# Side-chain replacements in a minibinder against a Planctomycetia protein

The starting design is an 87-residue minibinder that lays its β-sheet against a largely helical surface of its target, a site-specific DNA-methyltransferase (cytosine-specific)-transcriptional regulator from Planctomycetia. All structures and binding outcomes described here are computed rather than measured.

Target sequence, possibly a single domain: MVGKLDGMLRVGEAAEYLSVTSETLRNWDRSGRLVPTRHPVTGYRYYRQEDLDAFLAAIVAKREHE

Starting binder sequence: SMLFSLNIRDINDNAIIDVSGVLTKKEIKKVLEEYKDILETLKKLFESGEVEYFKDEDGVELIAFNFKGDTLRMEVANVKKVIKLLQ

Binder L3 and V22 cover a hydrophobic patch formed by target V20, W28, L56, I59 and V60. Binder S5, N7 and E75 hydrogen-bond to target T21 through T24, where a loop enters a helix. Binder D56 and D58 form salt bridges with target R26, as binder E27 does with target R63.

Each round modifies the best design so far, called the parent. Residues belong to the binder unless marked as the target's.

## Round 1

With S20R+D56I+E75P, predicted affinity falls sharply. The variant cannot be placed reliably, so only the old contacts offer clues. Isoleucine cannot keep the salt bridge to target R26, proline cannot reproduce the hydrogen bonds to the backbone of target S22 and E23, and arginine may crowd target T24.

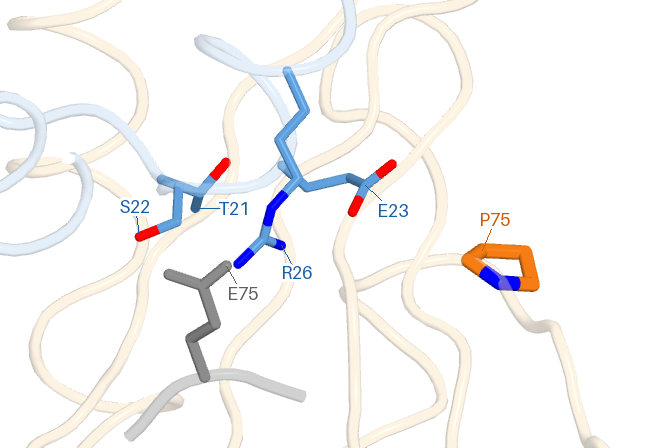
E75P overlaid on the parent's pose near target T21, S22, E23 and R26, with the old side chain gray, the new one orange and target residues blue. These views use one predicted model apiece and draw its polar contacts as dashes; the text follows the consensus of the predictions, so the two can differ.

## Round 2

S5Q+D18L+N78H is expected to hurt binding severely. In the parent, S5 and D18 hydrogen-bond to target T24 and N27 respectively, and N78 rests on target T21. Larger side chains may fit poorly here, though no dependable structure emerges to show it.

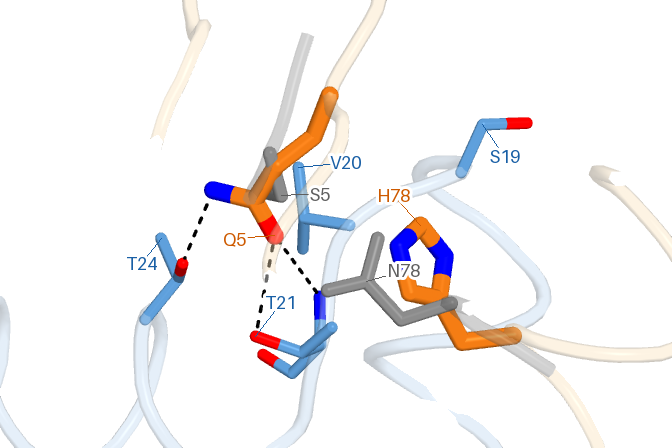
S5Q and N78H beside target S19, V20, T21 and T24.

## Round 3

S20A+L62K+E75D raises predicted affinity and becomes the parent. A20 still lies against target T24. The shorter D75 hydrogen-bonds to both the backbone and the side chain of target S22, giving up the bond to the backbone of target E23. A carboxylate suits the exposed amides at the start of a helix, which may outweigh placing K62 near the like-charged target R26, but no replacement is tested alone.

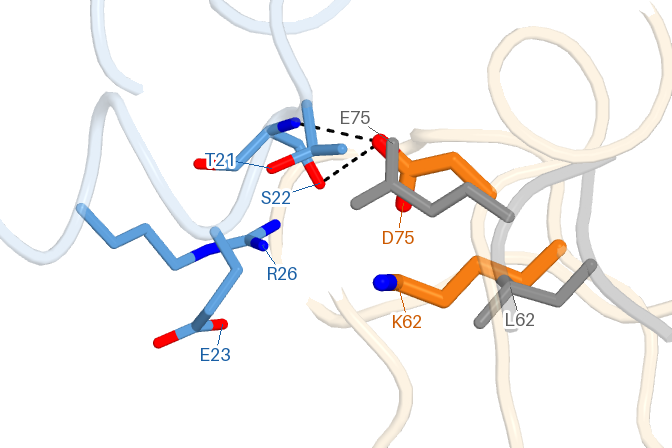
E75D and L62K with target T21, S22, E23 and R26.

## Round 4

N7S+D18G+A77V is expected to reduce affinity. S7 hydrogen-bonds to target T21 but no longer reaches target E23, while V77 keeps alanine's contact with target E16. G18 loses the bond to target N27, and a flexible glycine may also loosen strand 2.

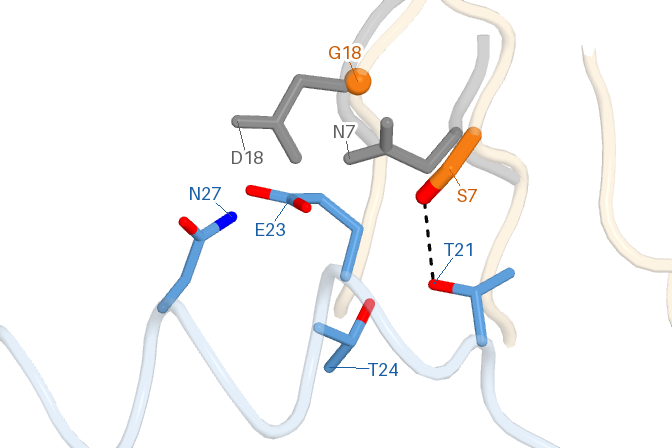
N7S and D18G near target T21, E23, T24 and N27.

## Round 5

For D56N+K62R+N78R, predicted affinity drops steeply. R78 gains hydrogen bonds to target S19, while N56 and R62 only graze target S22. Neutralizing D56 removes its salt bridge with target R26, a plausible cost that the new bonds may not repay.

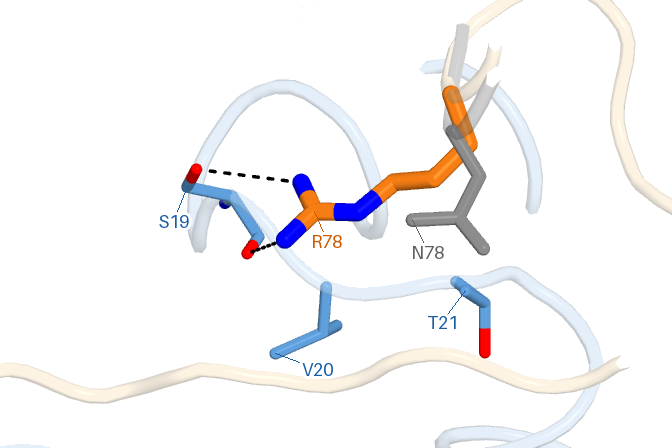
N78R beside target S19, V20 and T21.

## Round 6

S5I+D18S+K62Q is expected to reduce affinity greatly, and its binding geometry is uncertain. The parent's S5 hydrogen-bonds to target T24 and the backbone of target T21. Isoleucine is bulkier and has no hydroxyl, so this result, like round 2, suggests that position 5 suits a small polar residue.

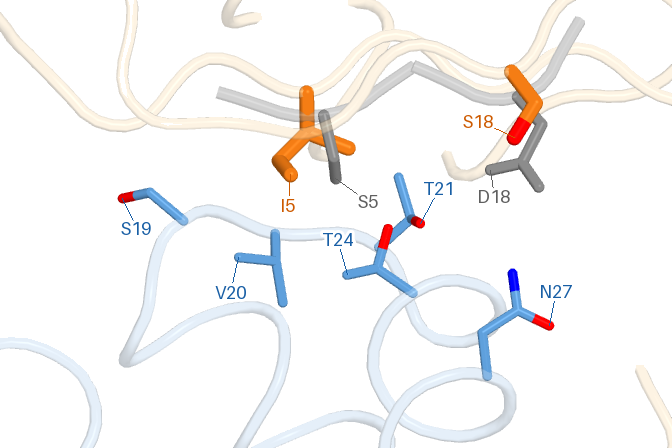
S5I and D18S with target S19, V20, T21, T24 and N27.

## Round 7

R9F+V19A+D56N brings a large fall in predicted affinity. F9 touches target E23 without arginine's salt bridge, A19 loses a marginal contact with target T24, and D18 releases target N27. N56 again forfeits the pairing with target R26, a loss shared with round 5.

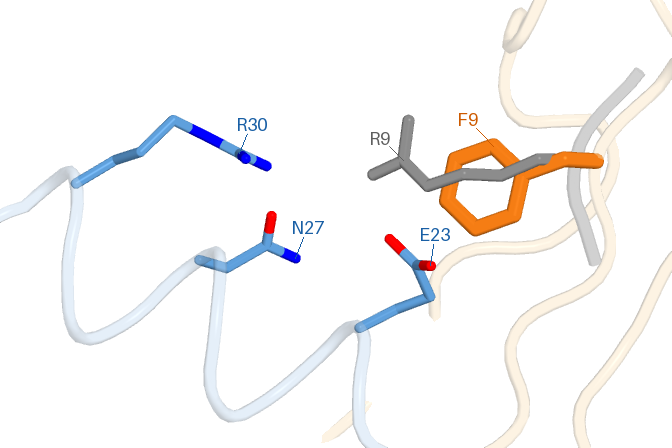
R9F near target E23, N27 and R30.

## Round 8

R9A+D58Q+K81L is expected to hurt binding badly, and no trustworthy complex results. All three replacements remove charges. In the parent, R9 pairs with target E23, D58 pairs with target R26 and R45, and K81 hydrogen-bonds to target S19, so the losses may be cumulative.

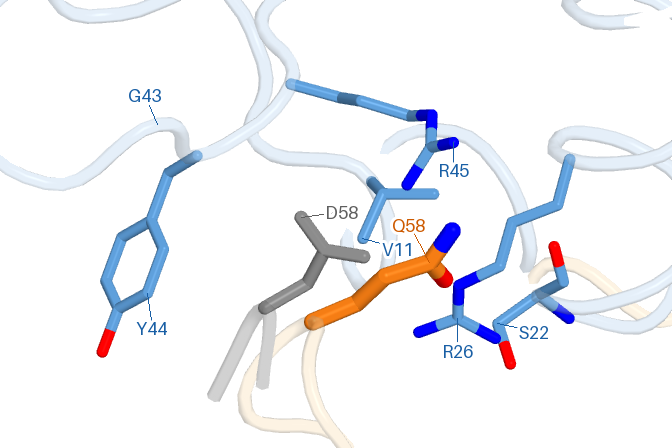
D58Q overlaid on the parent's pose among target V11, S22, R26, Y44 and R45.

## Round 9

N7D+D58E+A64L is expected to enhance affinity, and all three replacements are carried forward. The longer E58 keeps the salt bridges to target R26 and R45, adding contact with target Y44 and a hydrogen bond to the backbone of target R45. The backbone of neighboring E57 now bonds to target Y44.

D7 retains asparagine's contacts and L64 makes no lasting ones, so the loop is the likeliest source of the gain. The bond from D18 to target N27 disappears, suggesting that it is dispensable.

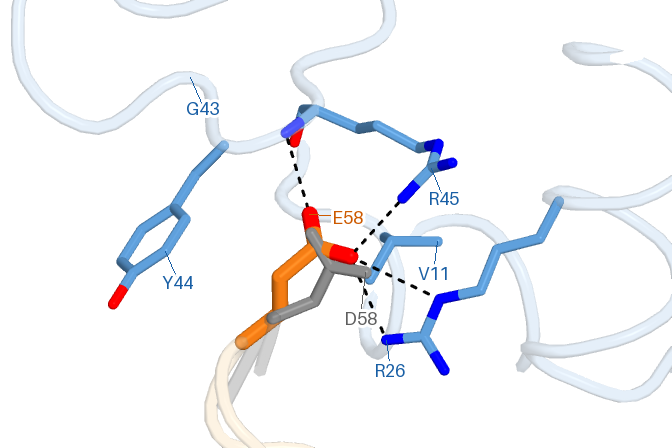
D58E with target V11, R26, G43, Y44 and R45.

## Round 10

Under D7E+T24K+D75G, predicted affinity falls far below the parent's. E7 still meets target T21 and E23, but G75 loses the hydrogen bonds to target S22, and K24 brings a positive charge against target R63. Either change could contribute.

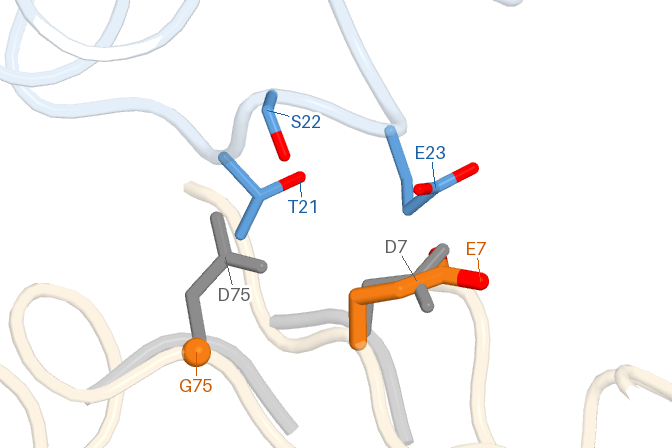
D7E and D75G beside target T21, S22 and E23.

## Round 11

L6F+R9F+A77V leaves predicted affinity about the same, and the parent stays. F6 remains at the fringe of target T21, and V77 stays on target E16. F9 gives up both the attraction to target E23 and the repulsion from target R30, which may offset each other. This tolerance suggests that R9F and A77V are not the main liabilities in rounds 7 and 4, although the parent differs.

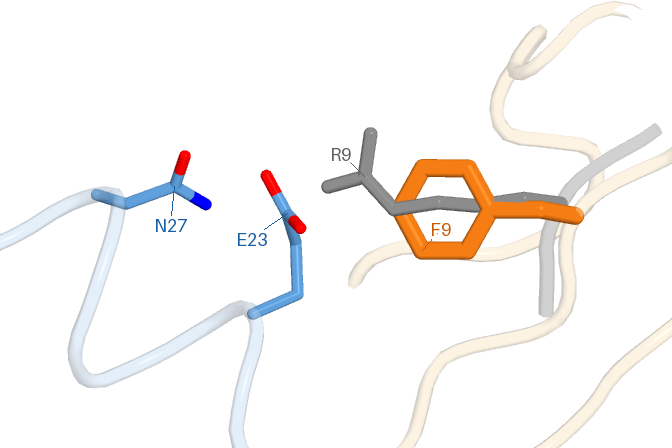
R9F beside target E23 and N27.

## Round 12

E27V+E58D+K81V is expected to reduce affinity substantially. The valines lose the salt bridge to target R63 and the hydrogen bond to target S19. D58 keeps its salt bridges, but the loop lets go of target Y44, so three separate parts of the interface lose contacts together.

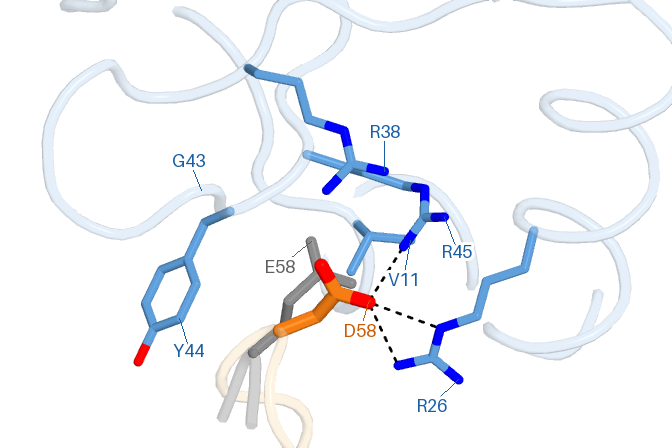
E58D among target V11, R26, R38, Y44 and R45.

## Round 13

With S1T+L6D+A20L, predicted affinity plunges and the binder's placement is unresolved. Positions 1 and 6 have little or no target contact in the parent, so D6 may instead disturb the binder's fold. Leucine may be too large where A20 meets target T24, as arginine may be in round 1.

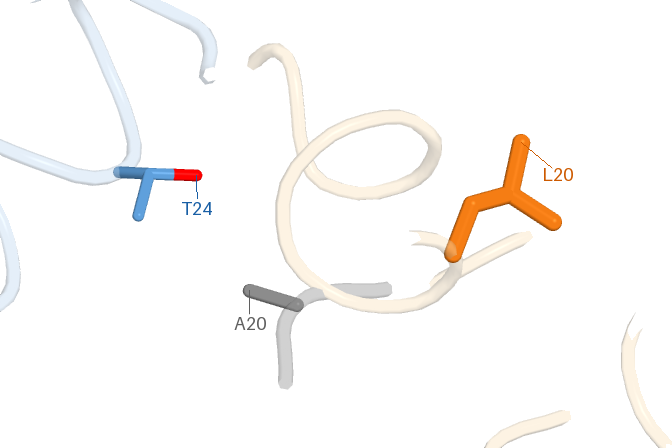
A20L overlaid on the parent's pose beside target T24.

## Round 14

R9Y+E58D+E61P lowers predicted affinity. Y9 loses the salt bridge to target E23, although R73 gains one. D58 retains most of glutamate's contacts, but the loop again releases target Y44. Proline could also distort strand 4 without touching the target. These mixed changes identify no single cause.

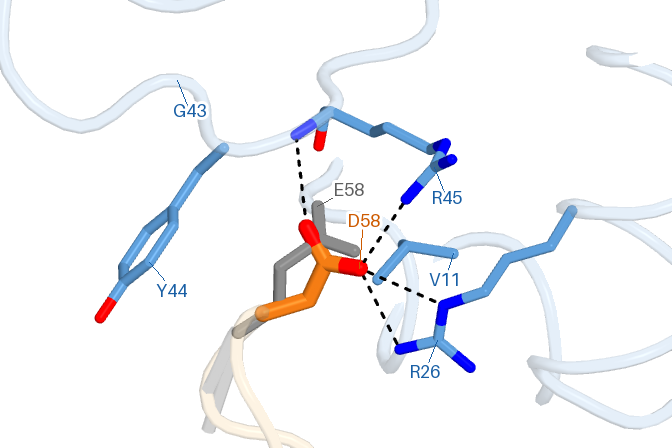
E58D with target V11, R26, G43, Y44 and R45.

## Round 15

D56Y+E57L+E58L is expected to hurt binding heavily. No reliable arrangement is found, but the new side chains cannot form the parent's salt bridges with target R26 and R45. This basic patch probably needs acidic partners.

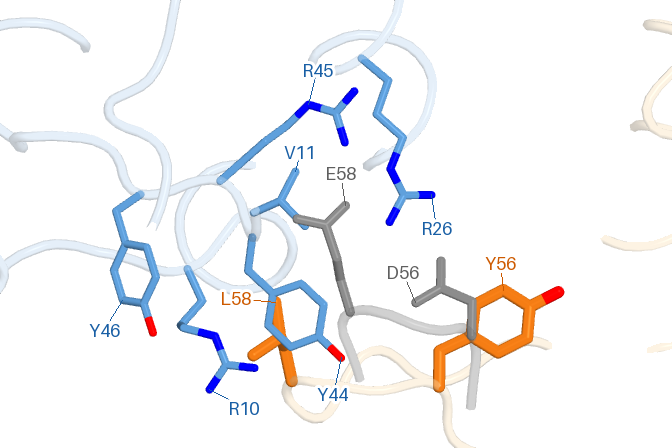
E58L and D56Y overlaid on the parent's pose near target V11, R26, Y44 and R45.

## Round 16

Following R9H+V22W+L23Q, predicted affinity declines. W22 extends to target L56 but loses valine's backbone hydrogen bond to target R63, while L3 slips off target I59, perhaps because of the added bulk. H9 lacks the salt bridge to target E23, and Q23 loses a faint contact with target R63.

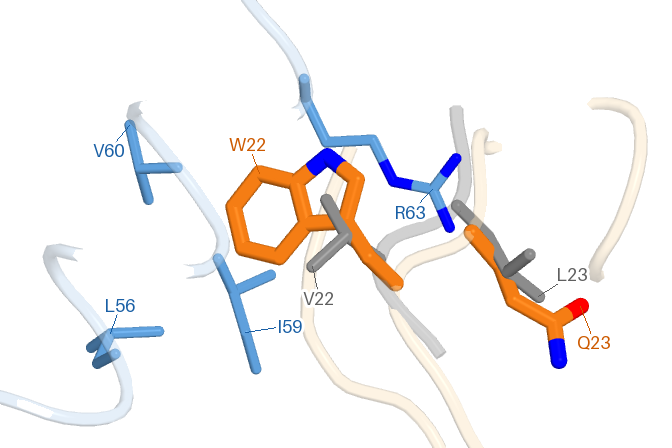
V22W and L23Q against target L56, I59, V60 and R63.

## The resulting design and the target's preferences

The best design comes from round 9 and carries N7D+S20A+D58E+L62K+A64L+E75D. Its predicted affinity is far above that of the starting design.

Final binder sequence: SMLFSLDIRDINDNAIIDVAGVLTKKEIKKVLEEYKDILETLKKLFESGEVEYFKDEEGVEKILFNFKGDTLRMDVANVKKVIKLLQ

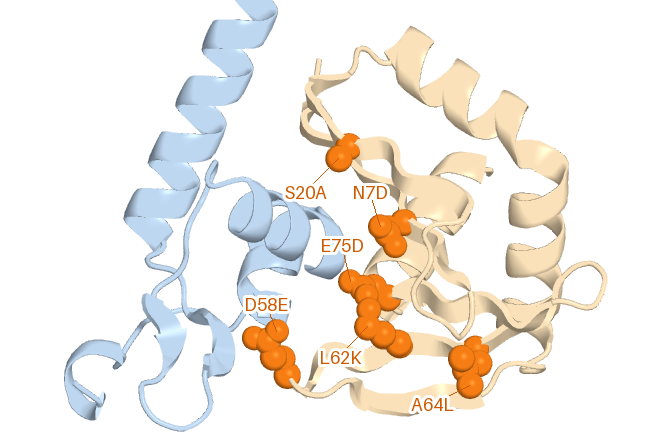
The whole final complex, with the target pale blue, the binder pale orange and side chains that differ from the start as orange spheres.

Because replacements always come in groups, preferences at single positions remain inferences. The predictions favor acidic residues facing target R26 and R45: aspartate at 56, and glutamate at 58, which also reaches target Y44. Around target T21 to T24 they favor short side chains, namely S5 and D75 for hydrogen bonding and D7 and A20 for close contact. L3 and V22 supply moderately sized hydrophobic groups for the nonpolar patch, while E27 pairs with target R63 and K81 hydrogen-bonds to target S19.

Positions 9 and 77 appear more permissive. The predictions disfavor designs that neutralize 56 or 58, add bulk at 5, 20 or 22, make 27 or 81 hydrophobic, put a positive charge beside target R63, or introduce glycine or proline into the strands.